# A nanobody against an archaeal arsenate reductase

The target is an archaeal arsenate reductase of the glutaredoxin type, possibly a single domain of the full protein.

Target sequence: MRFYHNPRCSKSRQALALLEERGCEVNVVRYLETGVVEEDLPLLAQLDGIVRKKDAGKAVMASLQNEEDIMNLLRTNPKVLERPVLISGQQAVIGRPPEDVLSLLDEA

Starting nanobody: QVQLQESGGGLVQAGGSLRLSCAASGNIRSFRHMGWYRQAPGKEREFVAAINRRGRAYYADSVKGRFTISRDNAKNTVYLQMNSLKPEDTAVYYCASIPTRYWGQGTQVTVSS

Modelled complex:
């Protein structure tokens, strides 16, 4: 599983703590340092609310017409990515509220 | 593709109980994980409970021991049993699918003191 993390974001820290408490092994992506993983872009672009409007700004938001535009934005400006995000296989969820990440766990 | 309909809300006195239902229709393959959320006026929508595809339940600390989420896969329905209700539980309650997000219209729960 891959977890998009910003250590300065409380919801990101809370979501990671929930995963760790359940003994989940996740690959943490500090996307502000390393950018968005290329293979994740199509899945991320499908998530409603994946672009932070405040960081992208009105002009950029108005220019987004399709998923490819969203993918290009996330590729070139990872700062606009909403966080946290948990990816498991072909599923992704924004951890807002943080507990939503638990829904991707396949626990008994 | 998925339609969600909540029911079971209403007015109840503090200490009372309600049972919410969330019926799903449409492509149920994406109906694997379900959650209950609530929003009081002027507040952010907050997590209440979730149930994964295997039936494992997760709860917000504020409702642990009082609320129980369950599912009936034969009816494509998720339930929230709410016991020992408090005025602080007053909110519009929504069910939602996860990870592909579909929301219900919401059902009002009002707990009088």
């Amino acid at each position: 599983m891959r977890f998009y993390h910003n250590p300065r974001c409380s919801k990101s820290r809370q979501a990671l703590a929930l995963l760790e408490e359940r003994g989940c092994e996740v690959n943490v992506v500090r996307y502000l340092e390393t950018g968005v993983v290329e293979e994740d872009l199509p899945l991320l672009a499908q998530l409603d609310g994946i672009v932070r409007k405040k960081d992208a700004g009105k002009a950029v938001m108005a220019s987004l017409q399709n998923e490819e535009d969203i993918m290009n934005l996330l590729r070139t400006n990872p700062k606009v990515l909403e966080r946290p995000v948990l990816i498991s296989g072909q599923q992704a969820v924004i951890g807002r509220p943080p507990e939503d990440v638990l829904s991707l766990l396949d626990e008994a | 593709q998925v339609q969600l309909q909540e029911s079971g809300g209403g007015l109840v006195q503090a200490g009372g109980s309600l049972r919410l239902s969330c019926a799903a229709s449409g492509n149920i393959r994406s109906f694997r994980h379900m959650g209950w959320y609530r929003q009081a006026p002027g507040k952010e929508r907050e997590f209440v409970a979730a149930i994964n595809r295997r039936g494992r339940a997760y709860y917000a600390d504020s409702v642990k021991g009082r609320f129980t989420i369950s599912r009936d896969n034969a009816k494509n329905t998720v339930y929230l049993q709410m016991n020992s209700l408090k005025p602080e539980d007053t909110a519009v309650y929504y069910c939602a699918s996860i990870p592909t997000r579909y929301w219900g219209q919401g059902t009002q729960v009002t707990v009088s003191s």

The site lies mostly near the target's C-terminus. It runs from a strand bearing V93, through a helix spanning E99 to S103, to the tail D106, E107 and A108. Both chains are numbered sequentially, without an antibody numbering scheme.

Every structure and outcome here is computed, and none is measured. Each variant is built on the running best and compared with it, beginning with the starting nanobody, which has no reliable predicted pose.

## CDR3 and the target's strand and helix

With R101Y in the binder's CDR3, the modelled interaction gets much stronger. A defined pose appears, in which the tyrosine lies against target V93 and D100 and hydrogen-bonds to D100. A ring with a polar tip plausibly suits this mixed nonpolar and acidic patch. The variant becomes the running best.

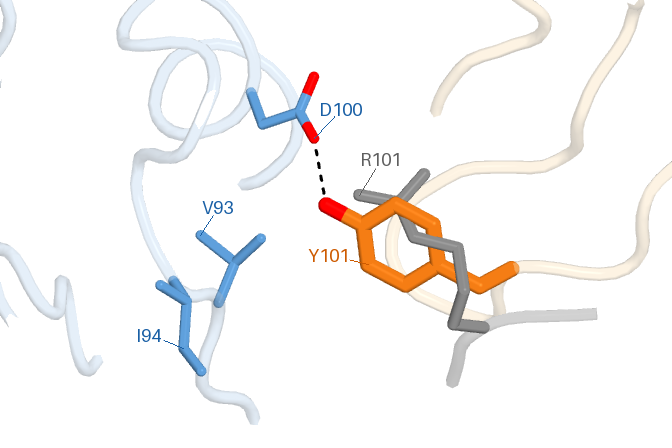
R101Y, with the old side chain gray, the new one orange, and target V93, I94 and D100 blue. These views use one predicted model apiece and draw its polar contacts as dashes; the discussion ignores those that don't recur across predictions.

## CDR2 and the target's tail

N52I, in CDR2, is predicted to impair binding severely. The asparagine hydrogen-bonds to the backbone of target E107. Isoleucine's side chain cannot do so, which may be why the pose becomes uncertain.

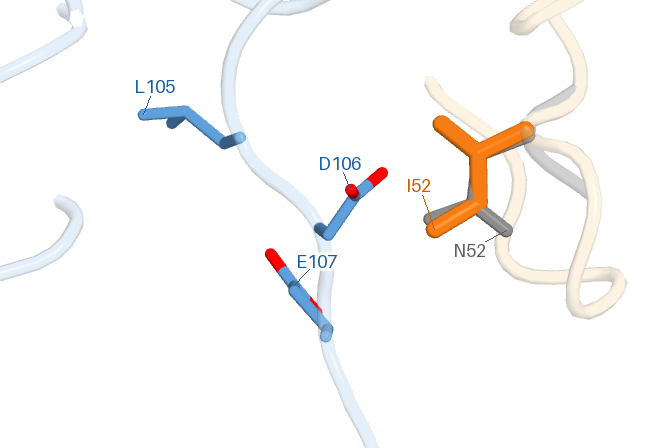
N52I beside target L105, D106 and E107.

For R56F, the predicted effect is strongly negative. Although close to the target's like-charged R22, the arginine lies along E107 and A108, forming a salt bridge with the first and a hydrogen bond to the backbone of the second. Phenylalanine finds no lasting contact, and binder H33 and N52 also lose their bonds to the target backbone.

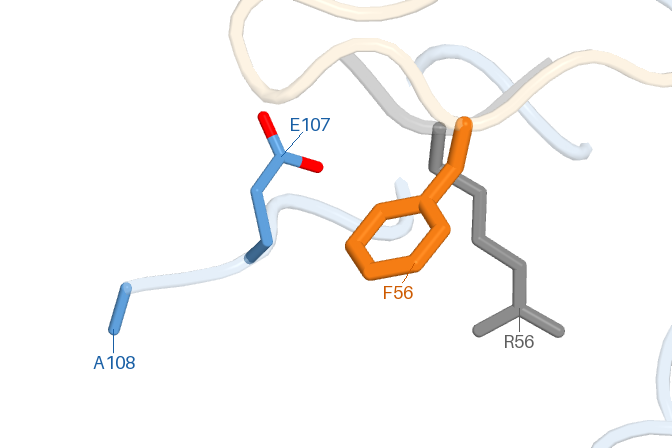
R56F with target E107 and A108.

## CDR1 and its neighbours along the helix

R32P+R53G leaves predicted binding about the same and is not kept. Binder R32 gives up hydrogen bonds to target Q91 and the backbone of S103 and L104, while binder R53, in CDR2, loses its salt bridge with D106. These contacts apparently add little net benefit.

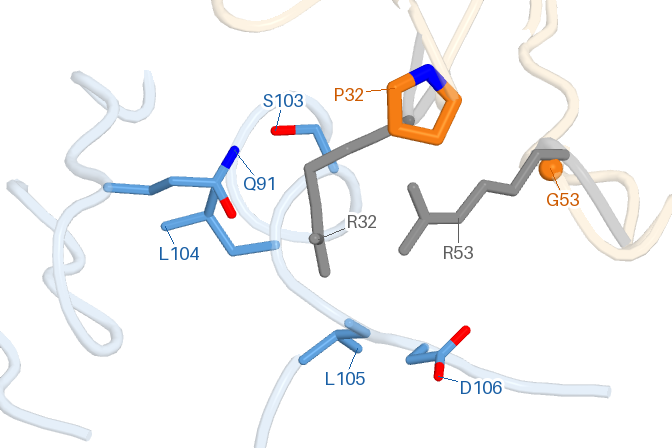
R32P+R53G near target Q91, S103, L104 and D106.

The H33F variant is expected to be a stronger binder and becomes the running best. Histidine touches target L102 and S103 and hydrogen-bonds to the L102 backbone. Phenylalanine covers the same residues without that bond, suggesting that a nonpolar ring matters more here. Elsewhere, binder R54 gains contact with target E107, while binder R32 and Y101 lose some packing.

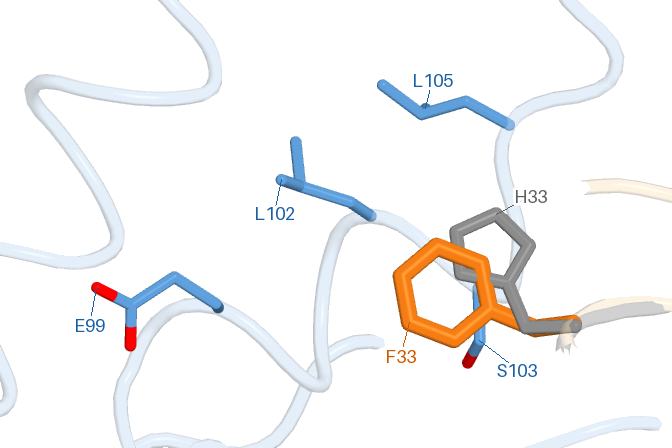
H33F against target L102 and S103.

## Contacts across the three loops

Y58R+Y101R makes the modelled interaction much weaker, leaving no dependable pose. Binder Y58, in CDR2, rests against target R22, L102 and E107 and hydrogen-bonds to E107, while binder Y101 covers V93. Both rings go at once, so their shares of the loss cannot be separated.

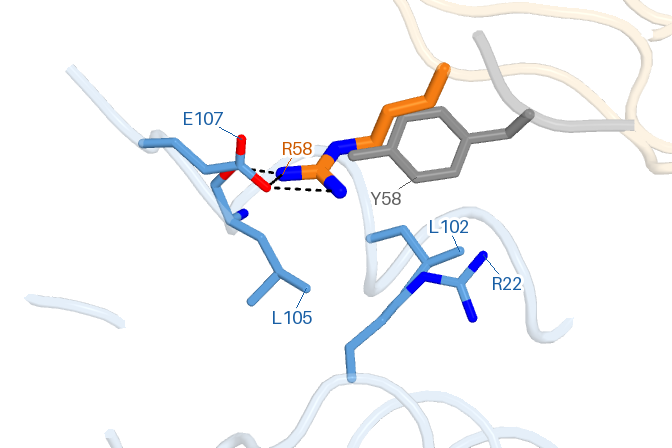
Y58R, from Y58R+Y101R, with target R22, L102 and E107.

N52G+Y58W has a large negative predicted effect, and the nanobody no longer settles in one place. Glycine removes the side chain that bonds to the target's E107 backbone, and tryptophan replaces the phenol with a bulkier ring lacking its hydroxyl. Either change could be responsible.

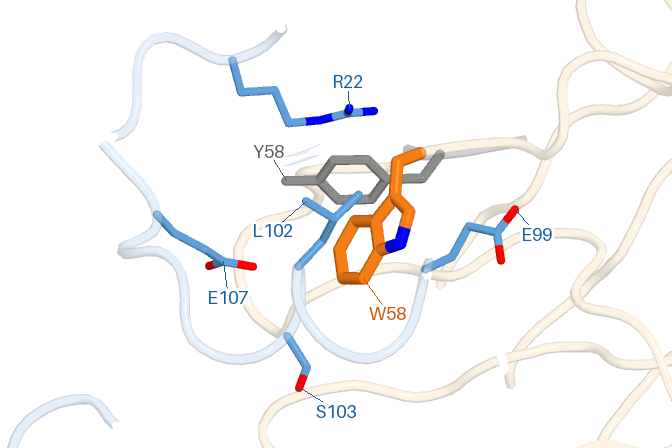
Y58W, from N52G+Y58W, among target R22, L102 and E107.

R56T is predicted to impair binding. Threonine seems too short to take over the arginine's contacts with target E107 and A108. Binder N52, R53 and R54 also lose polar links to the tail, so position 56 may help hold the whole loop against it.

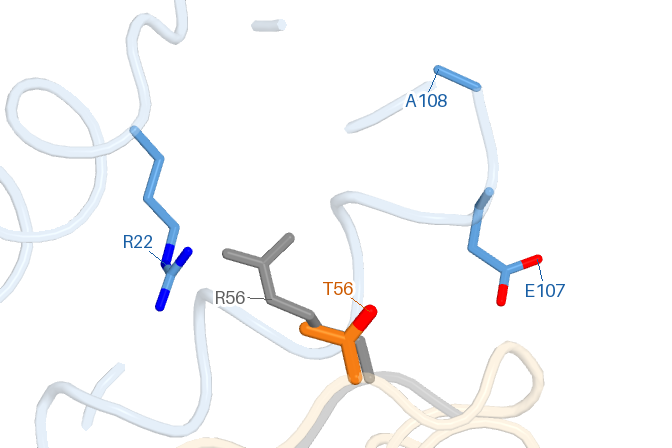
R56T near target R22, E107 and A108.

F33V+P99V is expected to give a far weaker binder. In the running best, F33 covers target L102 and S103, and P99 in CDR3 meets target V93. With two valines there is no reliable pose, so hydrophobicity alone appears insufficient at one or both positions.

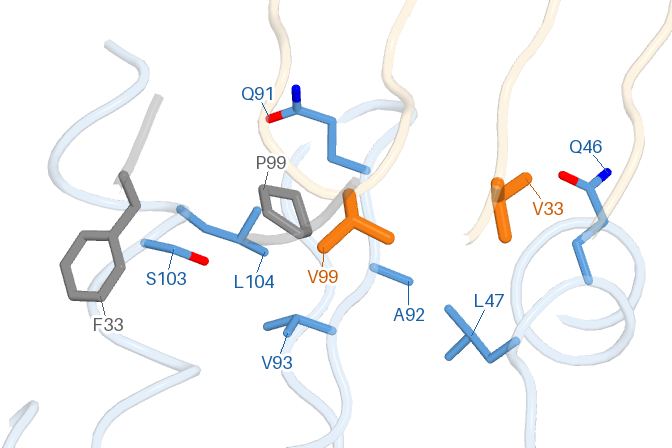
F33V+P99V with target V93, S103 and L104.

The predicted effect of R32Q is neutral, and the running best stands. Glutamine keeps the hydrogen bond to target Q91 but drops those to the S103 and L104 backbone, again suggesting that they are dispensable.

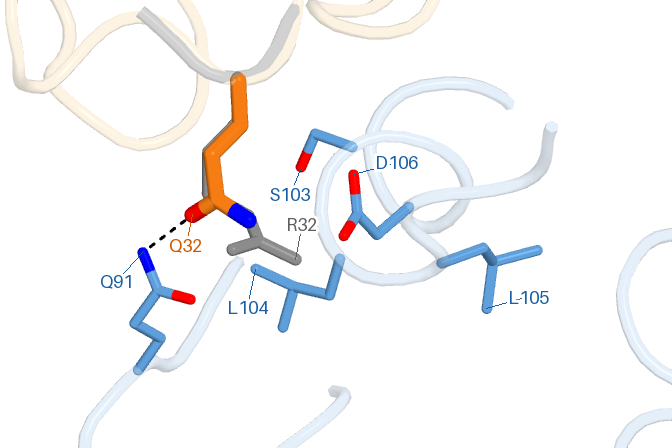
R32Q beside target Q91, S103 and L104.

With P99S, the modelled interaction gets much weaker. Proline sits against target V93, whereas the serine variant cannot be placed with confidence. A small polar residue probably sacrifices both the nonpolar contact and proline's restraint on the loop.

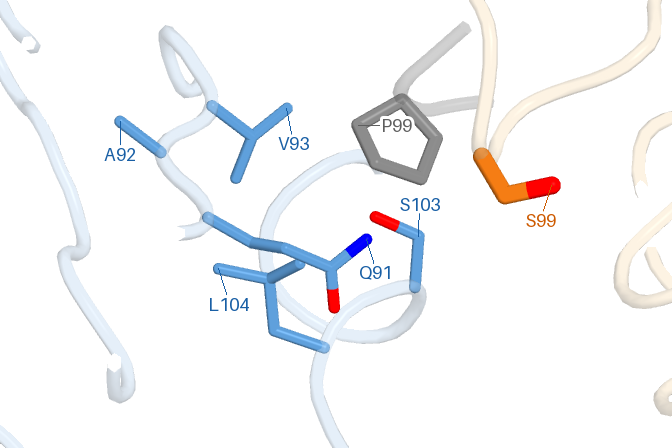
P99S, laid onto the earlier design's pose, near target Q91, A92 and V93.

R56I produces no clear change in predicted binding and is not carried forward. Isoleucine only grazes target R22, E107 and A108, and binder R54 loses its hold on the tail. The salt bridge to E107 therefore seems replaceable, but the contacts do not explain why isoleucine is tolerated when threonine and phenylalanine are not.

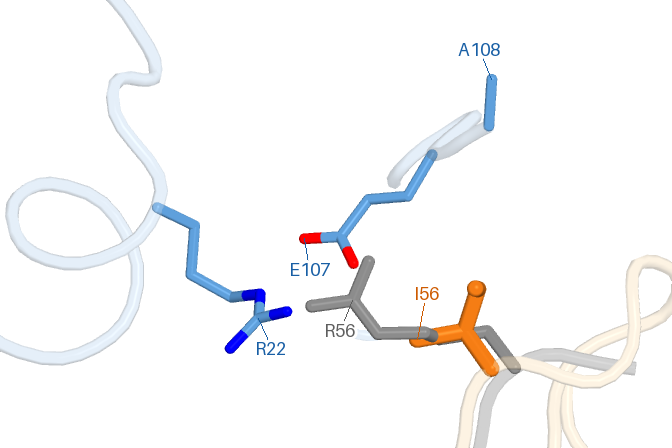
R56I with target R22, E107 and A108.

Y58F is predicted to impair binding greatly. The ring still meets target R22 and L102, but both the packing and the hydrogen bond with E107 disappear. Since the two side chains differ only by a hydroxyl, that group's bond to the glutamate is very likely an anchor.

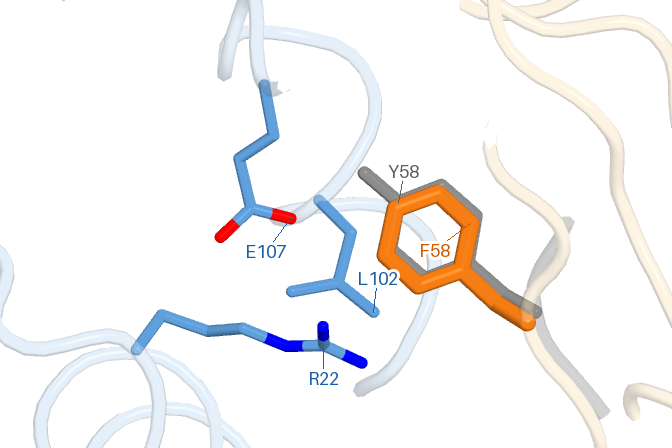
Y58F among target R22, L102 and E107.

F33S weakens the modelled interaction. Serine touches target S103 and bonds to its backbone but leaves L102 uncovered. New contacts form with target Q91 and L104, while binder I98 and P99 come away from D100 and V93, and binder E44 loses its salt bridge with target K11. The added hydrogen bonds seem a poor exchange for the ring.

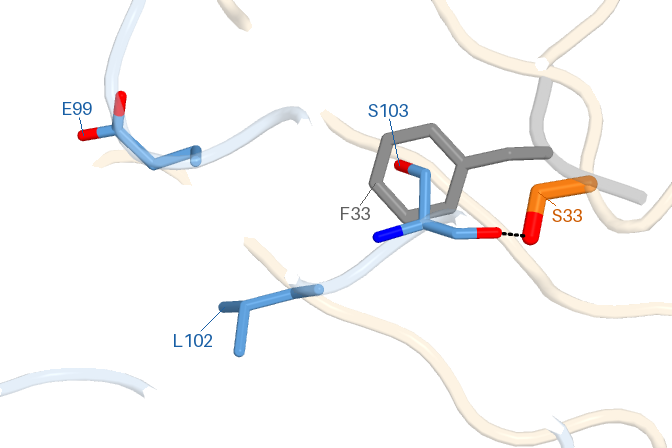
F33S next to target E99, L102 and S103.

Y58R on its own has a strongly negative predicted effect. The tyrosine's contacts with target R22, L102 and E107 give way to an uncertain pose, even with binder Y101 present. Arginine removes the ring and may also be repelled by R22.

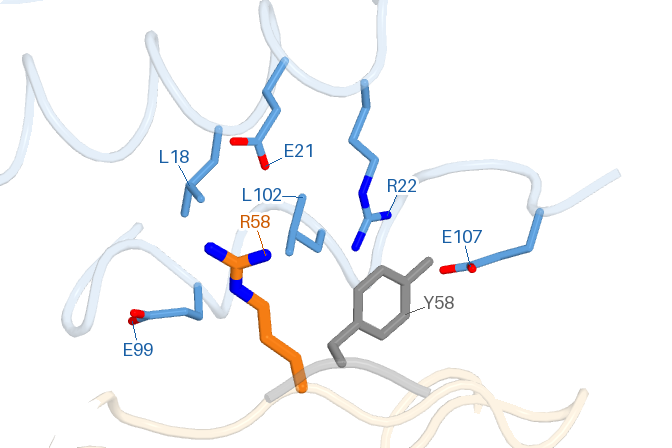
Y58R with target E21, R22, L102 and E107.

## CDR1 and CDR3 around the helix and strand

R32S+I98P is predicted to improve binding, and both substitutions enter the running best. Serine makes none of the arginine's hydrogen bonds to the target. Proline keeps the isoleucine's contact with target D100 but not S103, and binder Y101 regains packing against D100. A second proline may usefully stiffen CDR3, though neither substitution is tested alone.

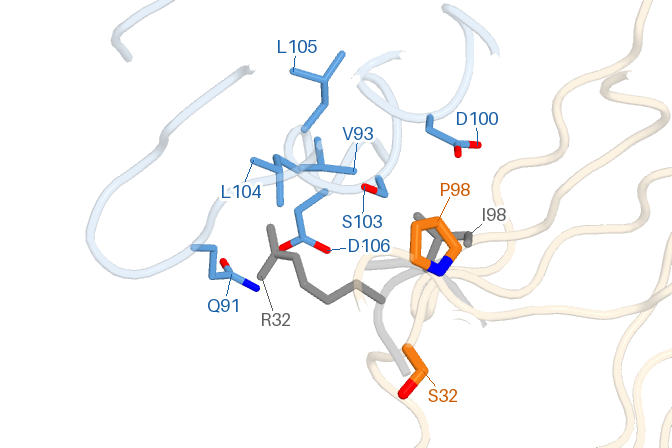
R32S+I98P near target Q91, D100, S103 and L104.

The reversion F33H is expected to make a weaker binder. Histidine still touches target L102 and S103, now without its earlier backbone bond, and binder R54 loses its bond to the D106 backbone. This supports a preference for the less polar ring beside the leucine.

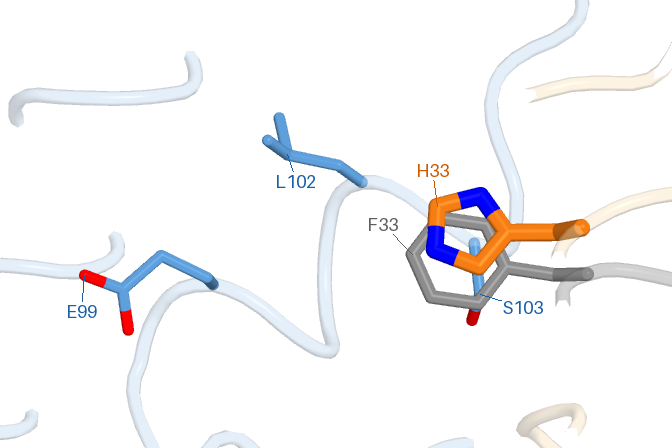
F33H against target E99, L102 and S103.

For P99R, the predicted effect is negative. Arginine lies against target L104 instead of V93, and binder Y101 leaves target D100 for D48. The proline thus appears to help position the nearby tyrosine as well as making its own contact.

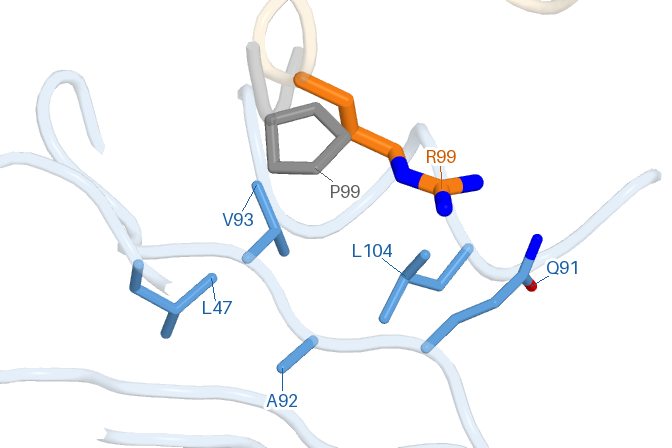
P99R with target L47, V93 and L104.

## CDR2 beside the target's R22

Y58R, made on the running best that now carries S32 and P98, weakens the modelled interaction. This time a pose persists, with the arginine forming a salt bridge to target E21 close to the like-charged R22. The tyrosine's contacts with L102 and E107 are gone, as are the binder's salt bridges to target K11 and D106. The new ion pair evidently does not make up for these losses.

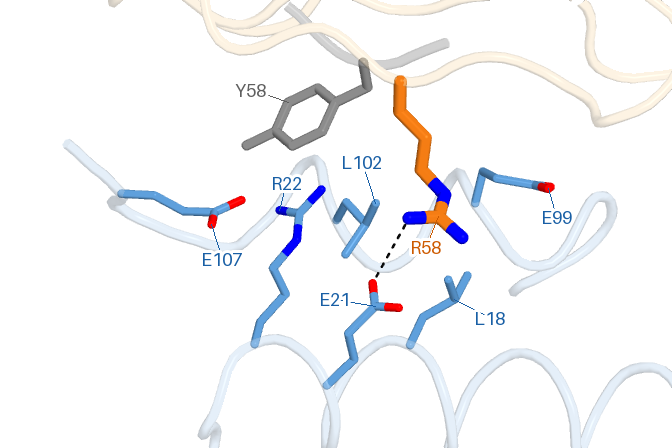
Y58R beside target E21, R22, L102 and E107.

## The assembled interface

The overall best design carries R32S+H33F+I98P+R101Y. It is expected to be a far stronger binder than the starting nanobody, and its interface is predicted with confidence.

Final sequence: QVQLQESGGGLVQAGGSLRLSCAASGNIRSFSFMGWYRQAPGKEREFVAAINRRGRAYYADSVKGRFTISRDNAKNTVYLQMNSLKPEDTAVYYCASPPTYYWGQGTQVTVSS

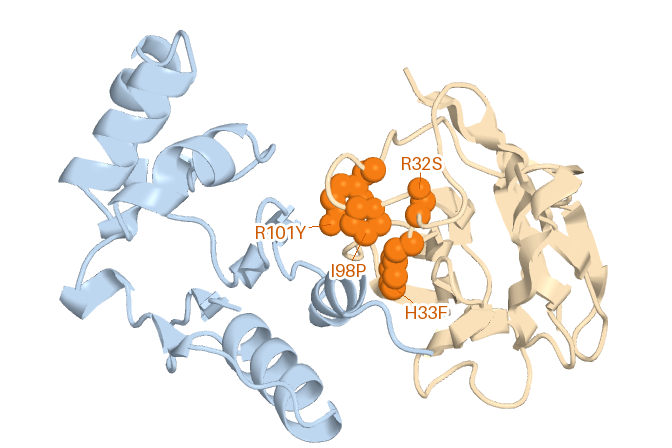
The final complex, with the target pale blue, the binder pale orange and the side chains that differ from the start as orange spheres.

At the target's strand and helix, the predictions favor rings on the binder: phenylalanine at 33 over L102 and S103, proline at 99 against V93, and tyrosine at 101 bonded to D100. Proline at 98, also against D100, is favored together with serine at 32. The binder's framework adds Y37 and F47 around target P97, and E44 opposite target K11, although no variant tests these.

At the tail, the predictions favor well-placed hydrogen-bond donors, namely tyrosine at binder position 58 for target E107 and asparagine at 52 for its backbone. Binder position 56 accepts arginine or isoleucine, and the arginines at 32 and 53 appear optional.

The changes to avoid in the binder, by these predictions, are phenylalanine or arginine at 58, isoleucine at 52, phenylalanine or threonine at 56, serine or histidine at 33, and serine or arginine at 99. A new hydrogen bond or salt bridge is unlikely to pay for displacing a ring that already fits this surface.